Nanobody variants against the ribosome hibernation promoting factor

The nanobody covered a stretch of β-sheet on the bacterial ribosome hibernation promoting factor, reaching from the face of the strands to an adjoining loop and a neighboring helix. The structures and binding outcomes described here were all predicted by computation, and none was measured in an experiment.

Target sequence: MQITISARHGHLSEGTQEKIREKVEKLRRIFDRLTAIEVTVDLENEDAPSLEIRASAEHAKDFVAANSAANVSTALDLVIPKIEQQLRKHKEKLTGHKQTSHKHIEMPGELGPATE

Starting nanobody: QVQLQESGGGLVQAGGSLRLSCTTSGRTYGIAVMSWFRQAPGEEREFVGAILWISGVTDYADSVKGRFTISRDNAKNTFYLQMNSLKTEDTAVYYCAAGRGSQSDVESDYDYWGQGTQVTVSS

Predicted complex (target, then binder):
């Protein structure tokens, strides 16, 4: 799994980058088929940095979440749970469908979009 | 709450170009991704393309890759779908959508939707 950390309109210290790396590496514990994690930090607004995580896996579109907060560490802590939720949803979809194919118990497939 | 309004739809000849706009209003904090979807009569709604709010990374459906471009103008709170080399199979209602945490092509991951704008491509 490859982890890339980049900043726009500013610079991240090595300590901050290492903290980000340590926290996003743990996402593999939820879904071990992750191939890449890209973290983008925008420092244009020094009082409210923005942070985006883009997590990639084979045979899936990327998992994306973003937020802003008073500092980079806090923004990271707001975004990680959103990525975790998406990863759990995707993992359950994969295992649920496979289990349904091999067992007598039928679960409804993916519901249509809850729009409008 | 975020409100989305599409505009720019219409009738265009095959091979022509059209630019759709999606104007955002209301609170946009926590938006991670903006996307275009489309639905032709009798078809399921399909993903067209997305742009990530912070990084600006784009992704497109294979059927439109190389012909369509998504861009954003933060000063106008607007994102665009530039459609070039239009084909009759591009005829559909086009919807913009916004999500706070999404896989780009997963409809159910999007929290906010516009009303749609009709695009008709004549041969």

Residues are numbered sequentially along each chain, without an antibody numbering scheme. At the start, CDR1 lay against target Val64 to Ala66, CDR2 sat over target Ser50, Glu52 and Arg54, and CDR3 met target Lys61, Phe63, Val64 and Lys89. Each candidate was built from, and compared with, the best design up to that point, called the working design.

1. Q103K changed a CDR3 glutamine that hydrogen-bonded to the backbone of target Lys61 and rested against Phe63. Computed binding went down sharply. The new lysine found no lasting partner, the nanobody shifted, and binder Asp109 lost its salt bridge to target Lys89. Giving up a backbone bond while bringing positive charge near target Lys61 probably accounted for the damage.

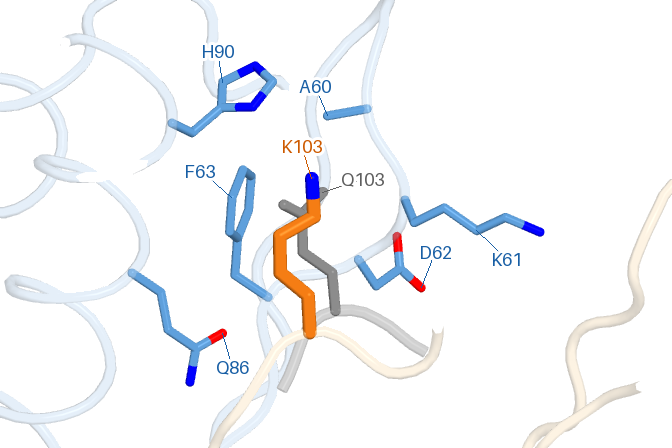
Q103K, with the old side chain in gray, the new one in orange, and target residues including Lys61, Asp62 and Phe63 in blue. Each close-up shows one of several predicted models, with close polar atoms joined by dashes; some don't hold up in repeat predictions, and the text doesn't count them.

2. A32R put arginine in place of a CDR1 alanine that sat against target Val64, Ala65 and Ala66. The calculation strongly disfavored it, and the nanobody could no longer be placed reliably. A methyl group lying so close to a strand likely left no room for a long, charged replacement.

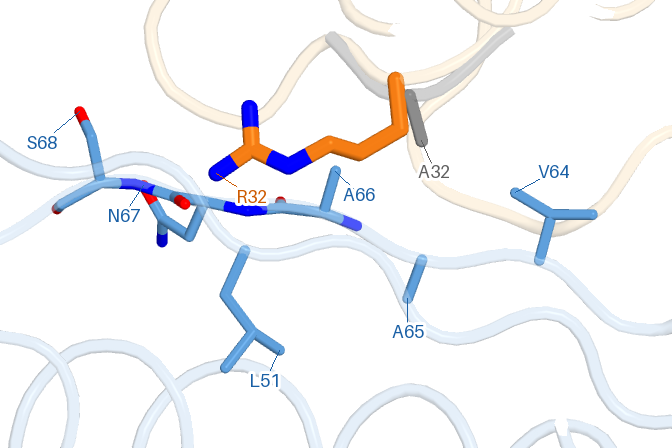
A32R laid onto the earlier design's pose, beside target Val64, Ala65 and Ala66.

3. I54R replaced a CDR2 isoleucine that lay on target Ser50 and Glu52 and hydrogen-bonded to the latter through its backbone. This candidate was a far poorer predicted binder, with no dependable pose. Arginine might seem a natural partner for the glutamate, but fit against the sheet apparently mattered more than charge.

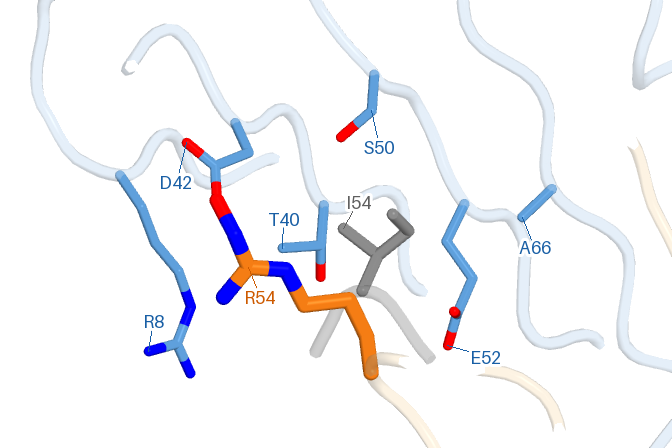
I54R among target Arg8, Thr40, Asp42, Ser50 and Glu52.

4. W53R exchanged a CDR2 tryptophan that only grazed target Glu52. Computed binding went up, and this became the working design. The arginine merely brushed target Glu52 and Ser68. Binder Gln103 gained packing against target Lys61, but binder Ile54 lost its backbone bond to target Glu52, and the salt bridge to target Lys89 disappeared. The contacts did not explain the gain.

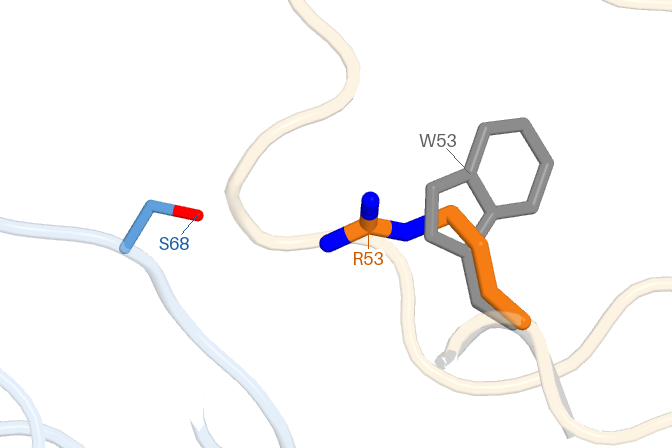
W53R next to target Ser68.

5. Y29R, D59G and S102R came together. In the binder, Tyr29 had leaned on target Ser68, Asp59 had formed a salt bridge with target Lys61, and Ser102 had shared a main-chain hydrogen bond with target Val64. The set was predicted to destabilize the complex. In a shifted pose, Arg29 made only glancing contact, Gly59 made none that lasted, and Arg102 traded the Val64 bond for contacts with target Lys61 and Phe63. Losing that backbone pairing may have hurt, though no single mutation could be blamed.

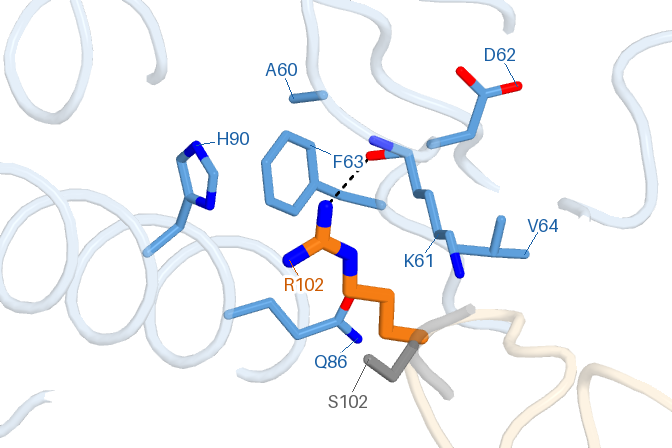
S102R near target Lys61, Phe63 and Val64, with the old binder laid onto the new pose.

6. L52Y, S102A and D105S altered a leucine touching target Glu52, Arg54 and Val64, the serine paired with target Val64, and an aspartate resting on target Lys61. Together they were predicted to be harmless but no help, and were not kept. Binder Tyr52 still reached Arg54 and Val64, Ala102 preserved the main-chain bond, and Ser105 nearly let go of Lys61. Gains elsewhere, including a hydrogen bond from binder Ser108 to target Lys89, may have offset the losses.

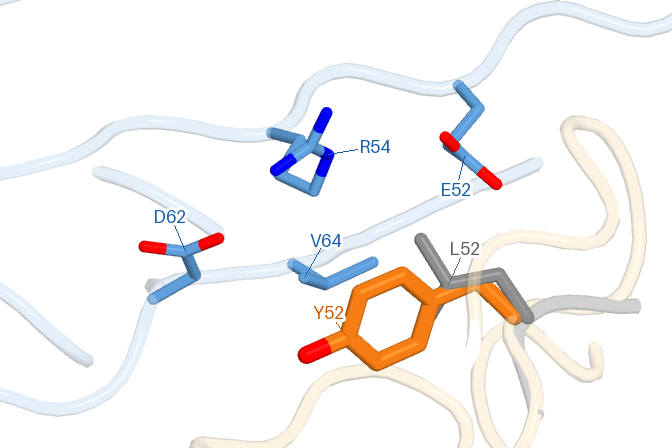
L52Y with target Glu52, Arg54, Asp62 and Val64, the old binder superimposed on the new pose.

7. I54Y changed the CDR2 isoleucine, which in the working design nestled against target Thr40, Ser50, Leu51 and Glu52, its backbone bonded to Arg8. The mutation was predicted to be very harmful. No trustworthy arrangement of the complex emerged, plausibly because the aromatic ring was too large for this spot on the sheet.

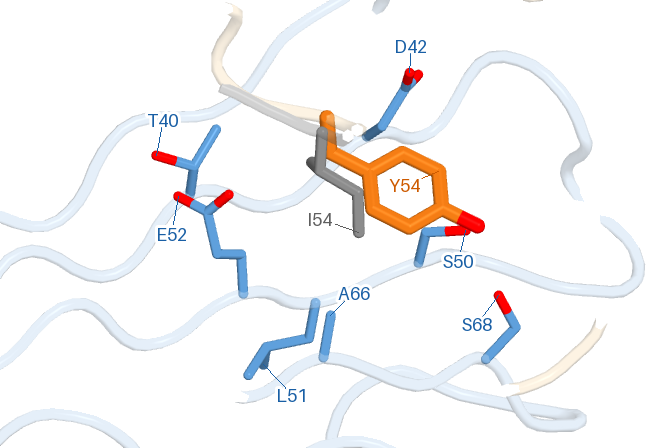
I54Y placed on the earlier design's pose, among target Thr40, Ser50, Leu51 and Glu52.

8. I54M swapped the same sheet-facing isoleucine for an unbranched hydrophobic residue. Computed binding fell steeply. Methionine still touched target Ser50, Leu51 and Glu52 but reached Asp42 instead of Thr40, and as the pose moved, binder Leu52 came away from target Glu52 and Arg54. Hydrophobicity alone seemed insufficient, with the longer chain perhaps displacing the loop.

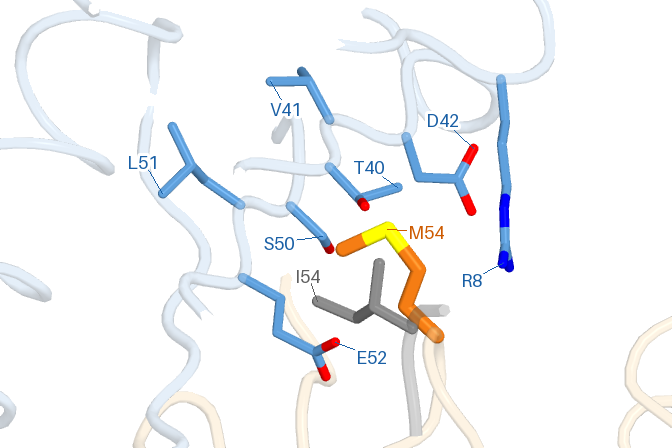
I54M against target Thr40, Asp42, Ser50, Leu51 and Glu52.

9. I54N put a polar side chain of similar size where the isoleucine met target Thr40 and Ser50 to Glu52. It was heavily disfavored by the calculation, and its placement was uncertain. Since bulk could hardly be the cause, the substitutions here together suggested a need for a compact, branched, nonpolar residue.

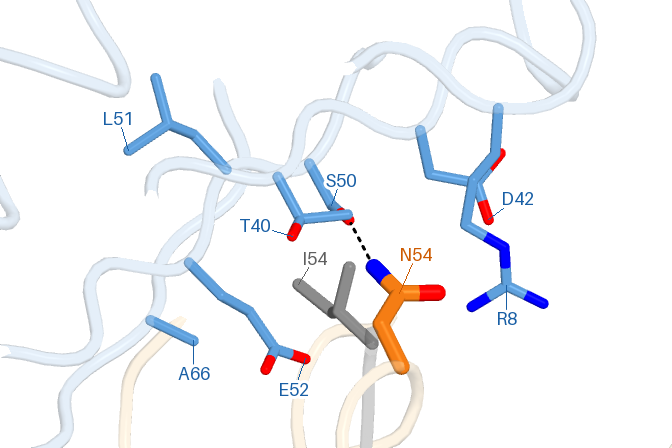
I54N surrounded by target Arg8, Thr40, Ser50 and Glu52.

10. Y29S, A32Q and V33F changed CDR1, where the tyrosine touched target Ser68, the alanine Val64 to Ala66, and the valine Val64. The result was a poorer predicted binder, and it docked differently. Binder Ser29 had no stable contact, Gln32 hydrogen-bonded to target Ser50 and lay on Ala66 and Asn67, and binder Phe33 met target Ala65 and Ala66. Crowding at position 32 would agree with A32R, but this candidate did not isolate it.

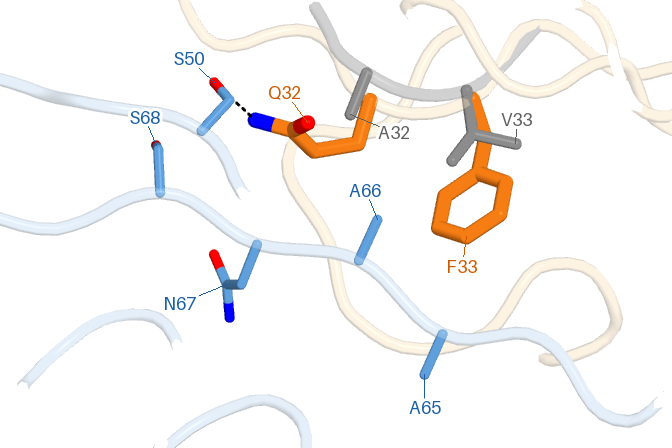
A32Q and V33F near target Ser50, Ala65, Ala66 and Asn67, with the old binder laid onto the new pose.

11. I54V, S102G and Q103H changed the isoleucine on the sheet, the serine paired with target Val64, and the glutamine bonded to target Lys61. The calculation favored the combination, and all three entered the working design. Binder Val54, still branched and nonpolar, covered target Thr40, Ser50 and Glu52, while binder Gly102 kept the main-chain bond. Binder His103 hydrogen-bonded to the backbones of target Lys61 and Asp62 and lay against Lys61 and Phe63. Binder Tyr29 and Arg53 also gained bonds to target Ser68. The histidine's fuller engagement of the loop may have contributed, but the credit belonged to the set.

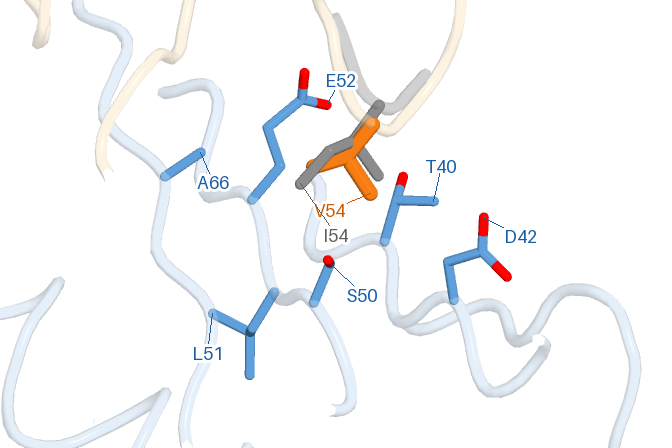
I54V over target Thr40, Ser50, Leu51 and Glu52.

12. V33F, this time alone, replaced a valine that by now had no persistent contact with the target. It was predicted to stabilize the complex and was carried forward. The ring reached target Val64, probably adding nonpolar contact across a gap that valine could not span. Binder Tyr29 also met target Ala48, and the backbone of binder Gly30 bonded to target Lys82, although binder Asp59 lost its salt bridge.

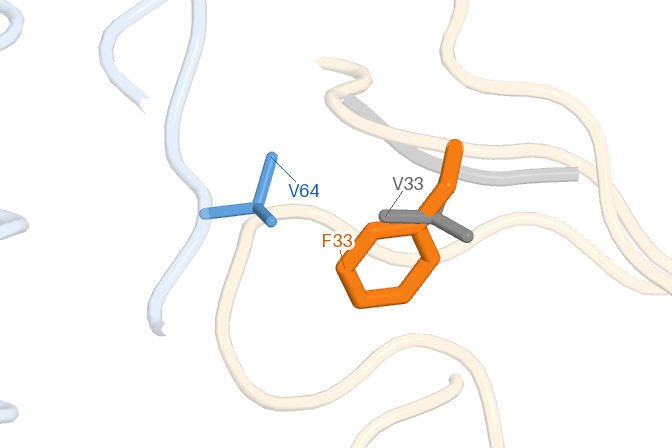
V33F beside target Val64.

13. V57Q, R100D and G101L replaced a CDR2 valine lying on target Arg54, a CDR3 arginine that skimmed target Lys82, and a glycine in faint contact with target Val64, Ala65 and Gln86. Computed binding went down. Binder Gln57 hydrogen-bonded to target Arg54, Asp100 made only marginal contacts, and Leu101 pressed on the target helix at Lys82 and Gln86. Meanwhile binder His103 lost its bond to target Lys61. The new contacts apparently did not repay the costs, which could not be assigned to one mutation.

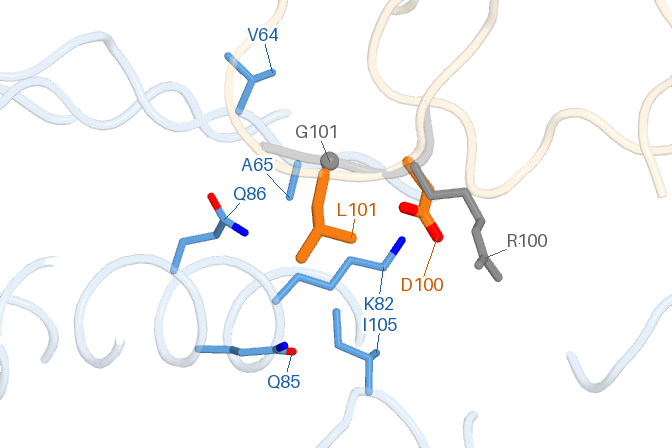
G101L and R100D near target Val64, Ala65, Lys82 and Gln86, with the old binder overlaid on the new pose.

14. Y29S removed the ring of a tyrosine that lay against target Ala48 and Ser68 and paired with the Ser68 main chain. Computed binding was essentially unchanged, and the working design kept its tyrosine. Serine gave up the packing but held the main-chain bond, while the backbone of binder Val54 gained a bond to target Arg8. The ring therefore seemed dispensable.

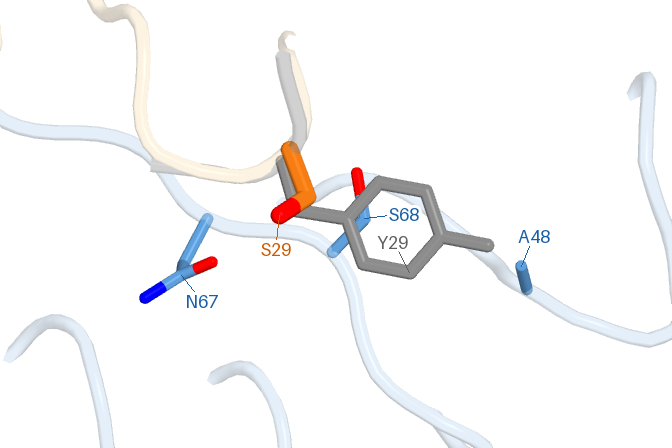
Y29S alongside target Ala48, Asn67 and Ser68.

15. G102V added a branched side chain to the CDR3 glycine whose main chain paired with target Val64. This was predicted to destabilize the complex severely. The pairing survived and the valine touched target Gln86, but binder His103 lost its bond to target Lys61, and binder Ser55 its backbone bond to target Glu52. Branching so near the main chain may have strained the loop's fit.

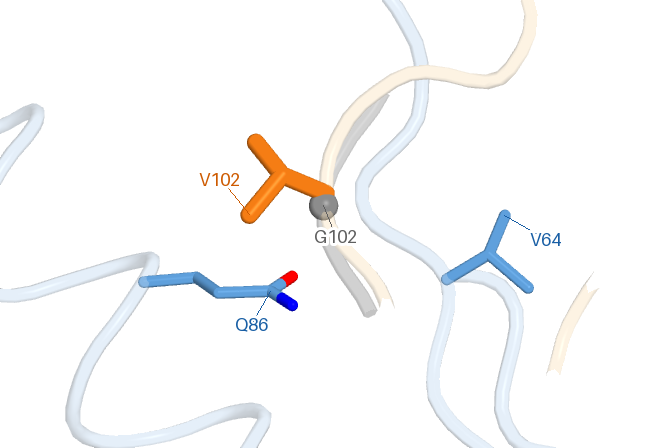
G102V with target Val64 and Gln86.

16. G102D placed a carboxylate on the same glycine opposite target Val64. The candidate was a poorer predicted binder, even though aspartate kept the main-chain bond, contacted target Gln86 and formed a salt bridge with Lys89. Binder His103 again lost its bond to target Lys61. Partly shielding a short, charged side chain from water may have cost more than the salt bridge returned.

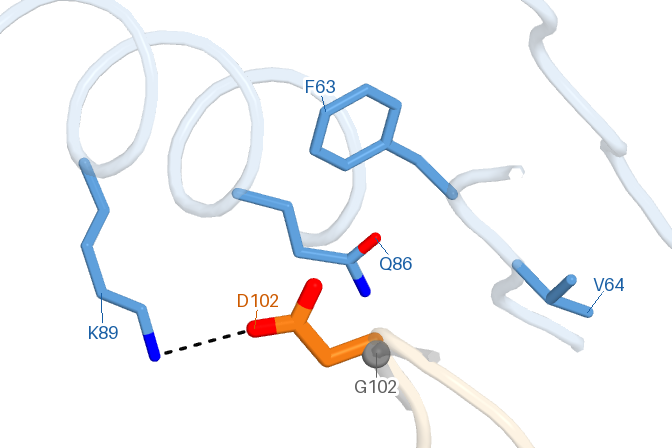
G102D among target Phe63, Val64, Gln86 and Lys89.

17. A32Y enlarged the CDR1 alanine, which now rested on target Ala65. Computed binding dropped a long way, and no pose could be assigned with confidence. As with arginine at this position, the simplest reading was a lack of space between the loop and the strand.

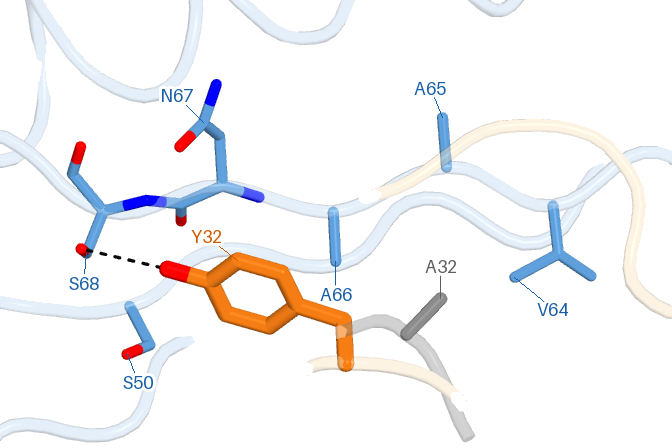
A32Y superimposed on the earlier design's pose, near target Ser50 and Val64 to Ser68.

18. G102Q gave the glycine paired with target Val64 a longer, neutral side chain. It was predicted to be harmless, without any clear benefit, so glycine stayed. Glutamine kept the pairing and touched target Gln86, and binder His103 lost its bond to target Lys61. Because valine and aspartate had shared that loss, it could not alone explain their penalties. More likely, the site tolerated a flexible, uncharged chain better than β-branching or a closely held charge.

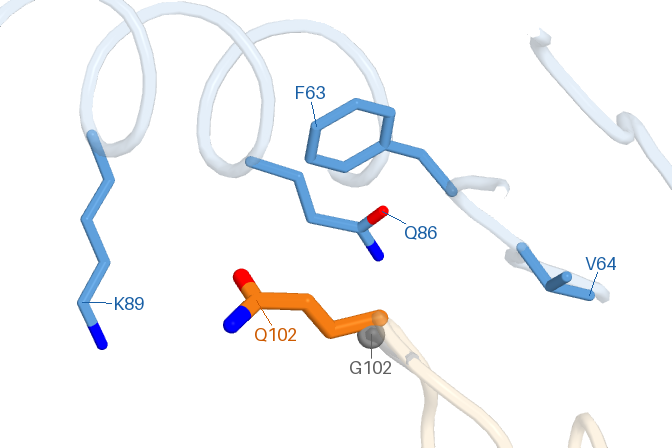
G102Q near target Phe63, Val64, Gln86 and Lys89.

19. G30M replaced a CDR1 glycine whose backbone hydrogen-bonded to target Lys82. The calculation neither favored nor disfavored it, and it was not retained. Methionine only skirted target Ala66, Asn67 and Lys82, and binder Tyr29 lost its packing against target Ala48 and Ser68. Those contacts probably contributed little, as Y29S had also suggested.

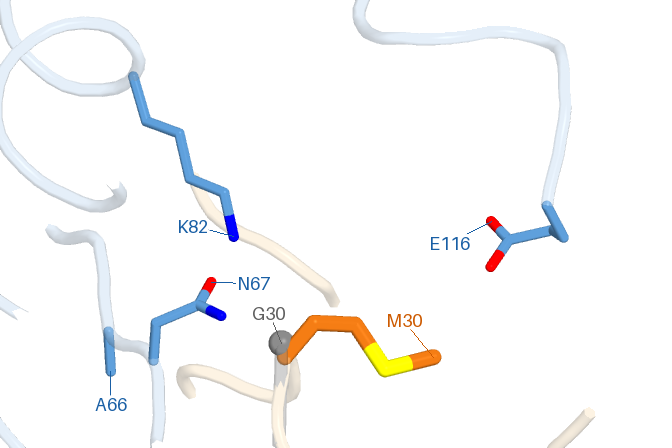
G30M beside target Ala66, Asn67 and Lys82.

The best design overall was candidate 12, carrying V33F, W53R, I54V, S102G and Q103H. It was a far better predicted binder than the start, and its interface was modelled with confidence.

Final nanobody: QVQLQESGGGLVQAGGSLRLSCTTSGRTYGIAFMSWFRQAPGEEREFVGAILRVSGVTDYADSVKGRFTISRDNAKNTFYLQMNSLKTEDTAVYYCAAGRGGHSDVESDYDYWGQGTQVTVSS

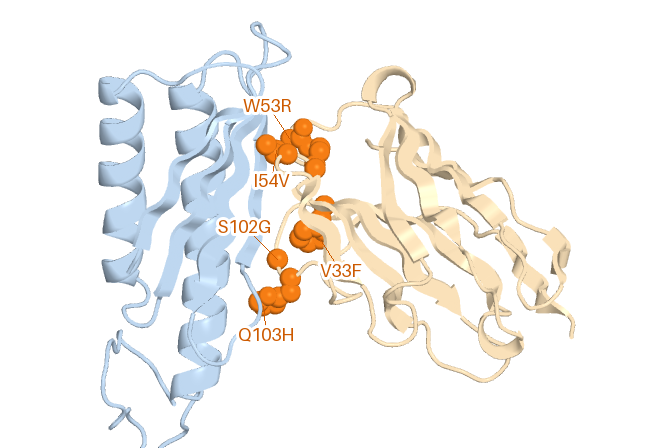
The whole final complex, with the target in pale blue, the binder in pale orange, and the side chains that differ from the start as orange spheres.

Against this target, the predictions favored a close fit to the sheet, supported by backbone hydrogen bonds. Binder position 54 called for a compact, β-branched hydrophobic residue, valine or isoleucine, over target Thr40, Ser50 and Glu52, with binder Ser55 alongside bonding to target Arg8 and Glu52. In CDR1, they favored a small alanine at 32 and a phenylalanine at 33 reaching target Val64. In CDR3, position 102 paired with the Val64 main chain, where glycine or glutamine served about equally, and position 103 suited histidine or glutamine bonding to the backbone around target Lys61. Arginine was preferred to tryptophan at binder position 53 for unclear reasons, while 29 and 30 each tolerated a substitution. The changes to avoid, by these predictions, were bulk at 32, long, aromatic or polar residues at 54, valine or aspartate at 102, and lysine at 103.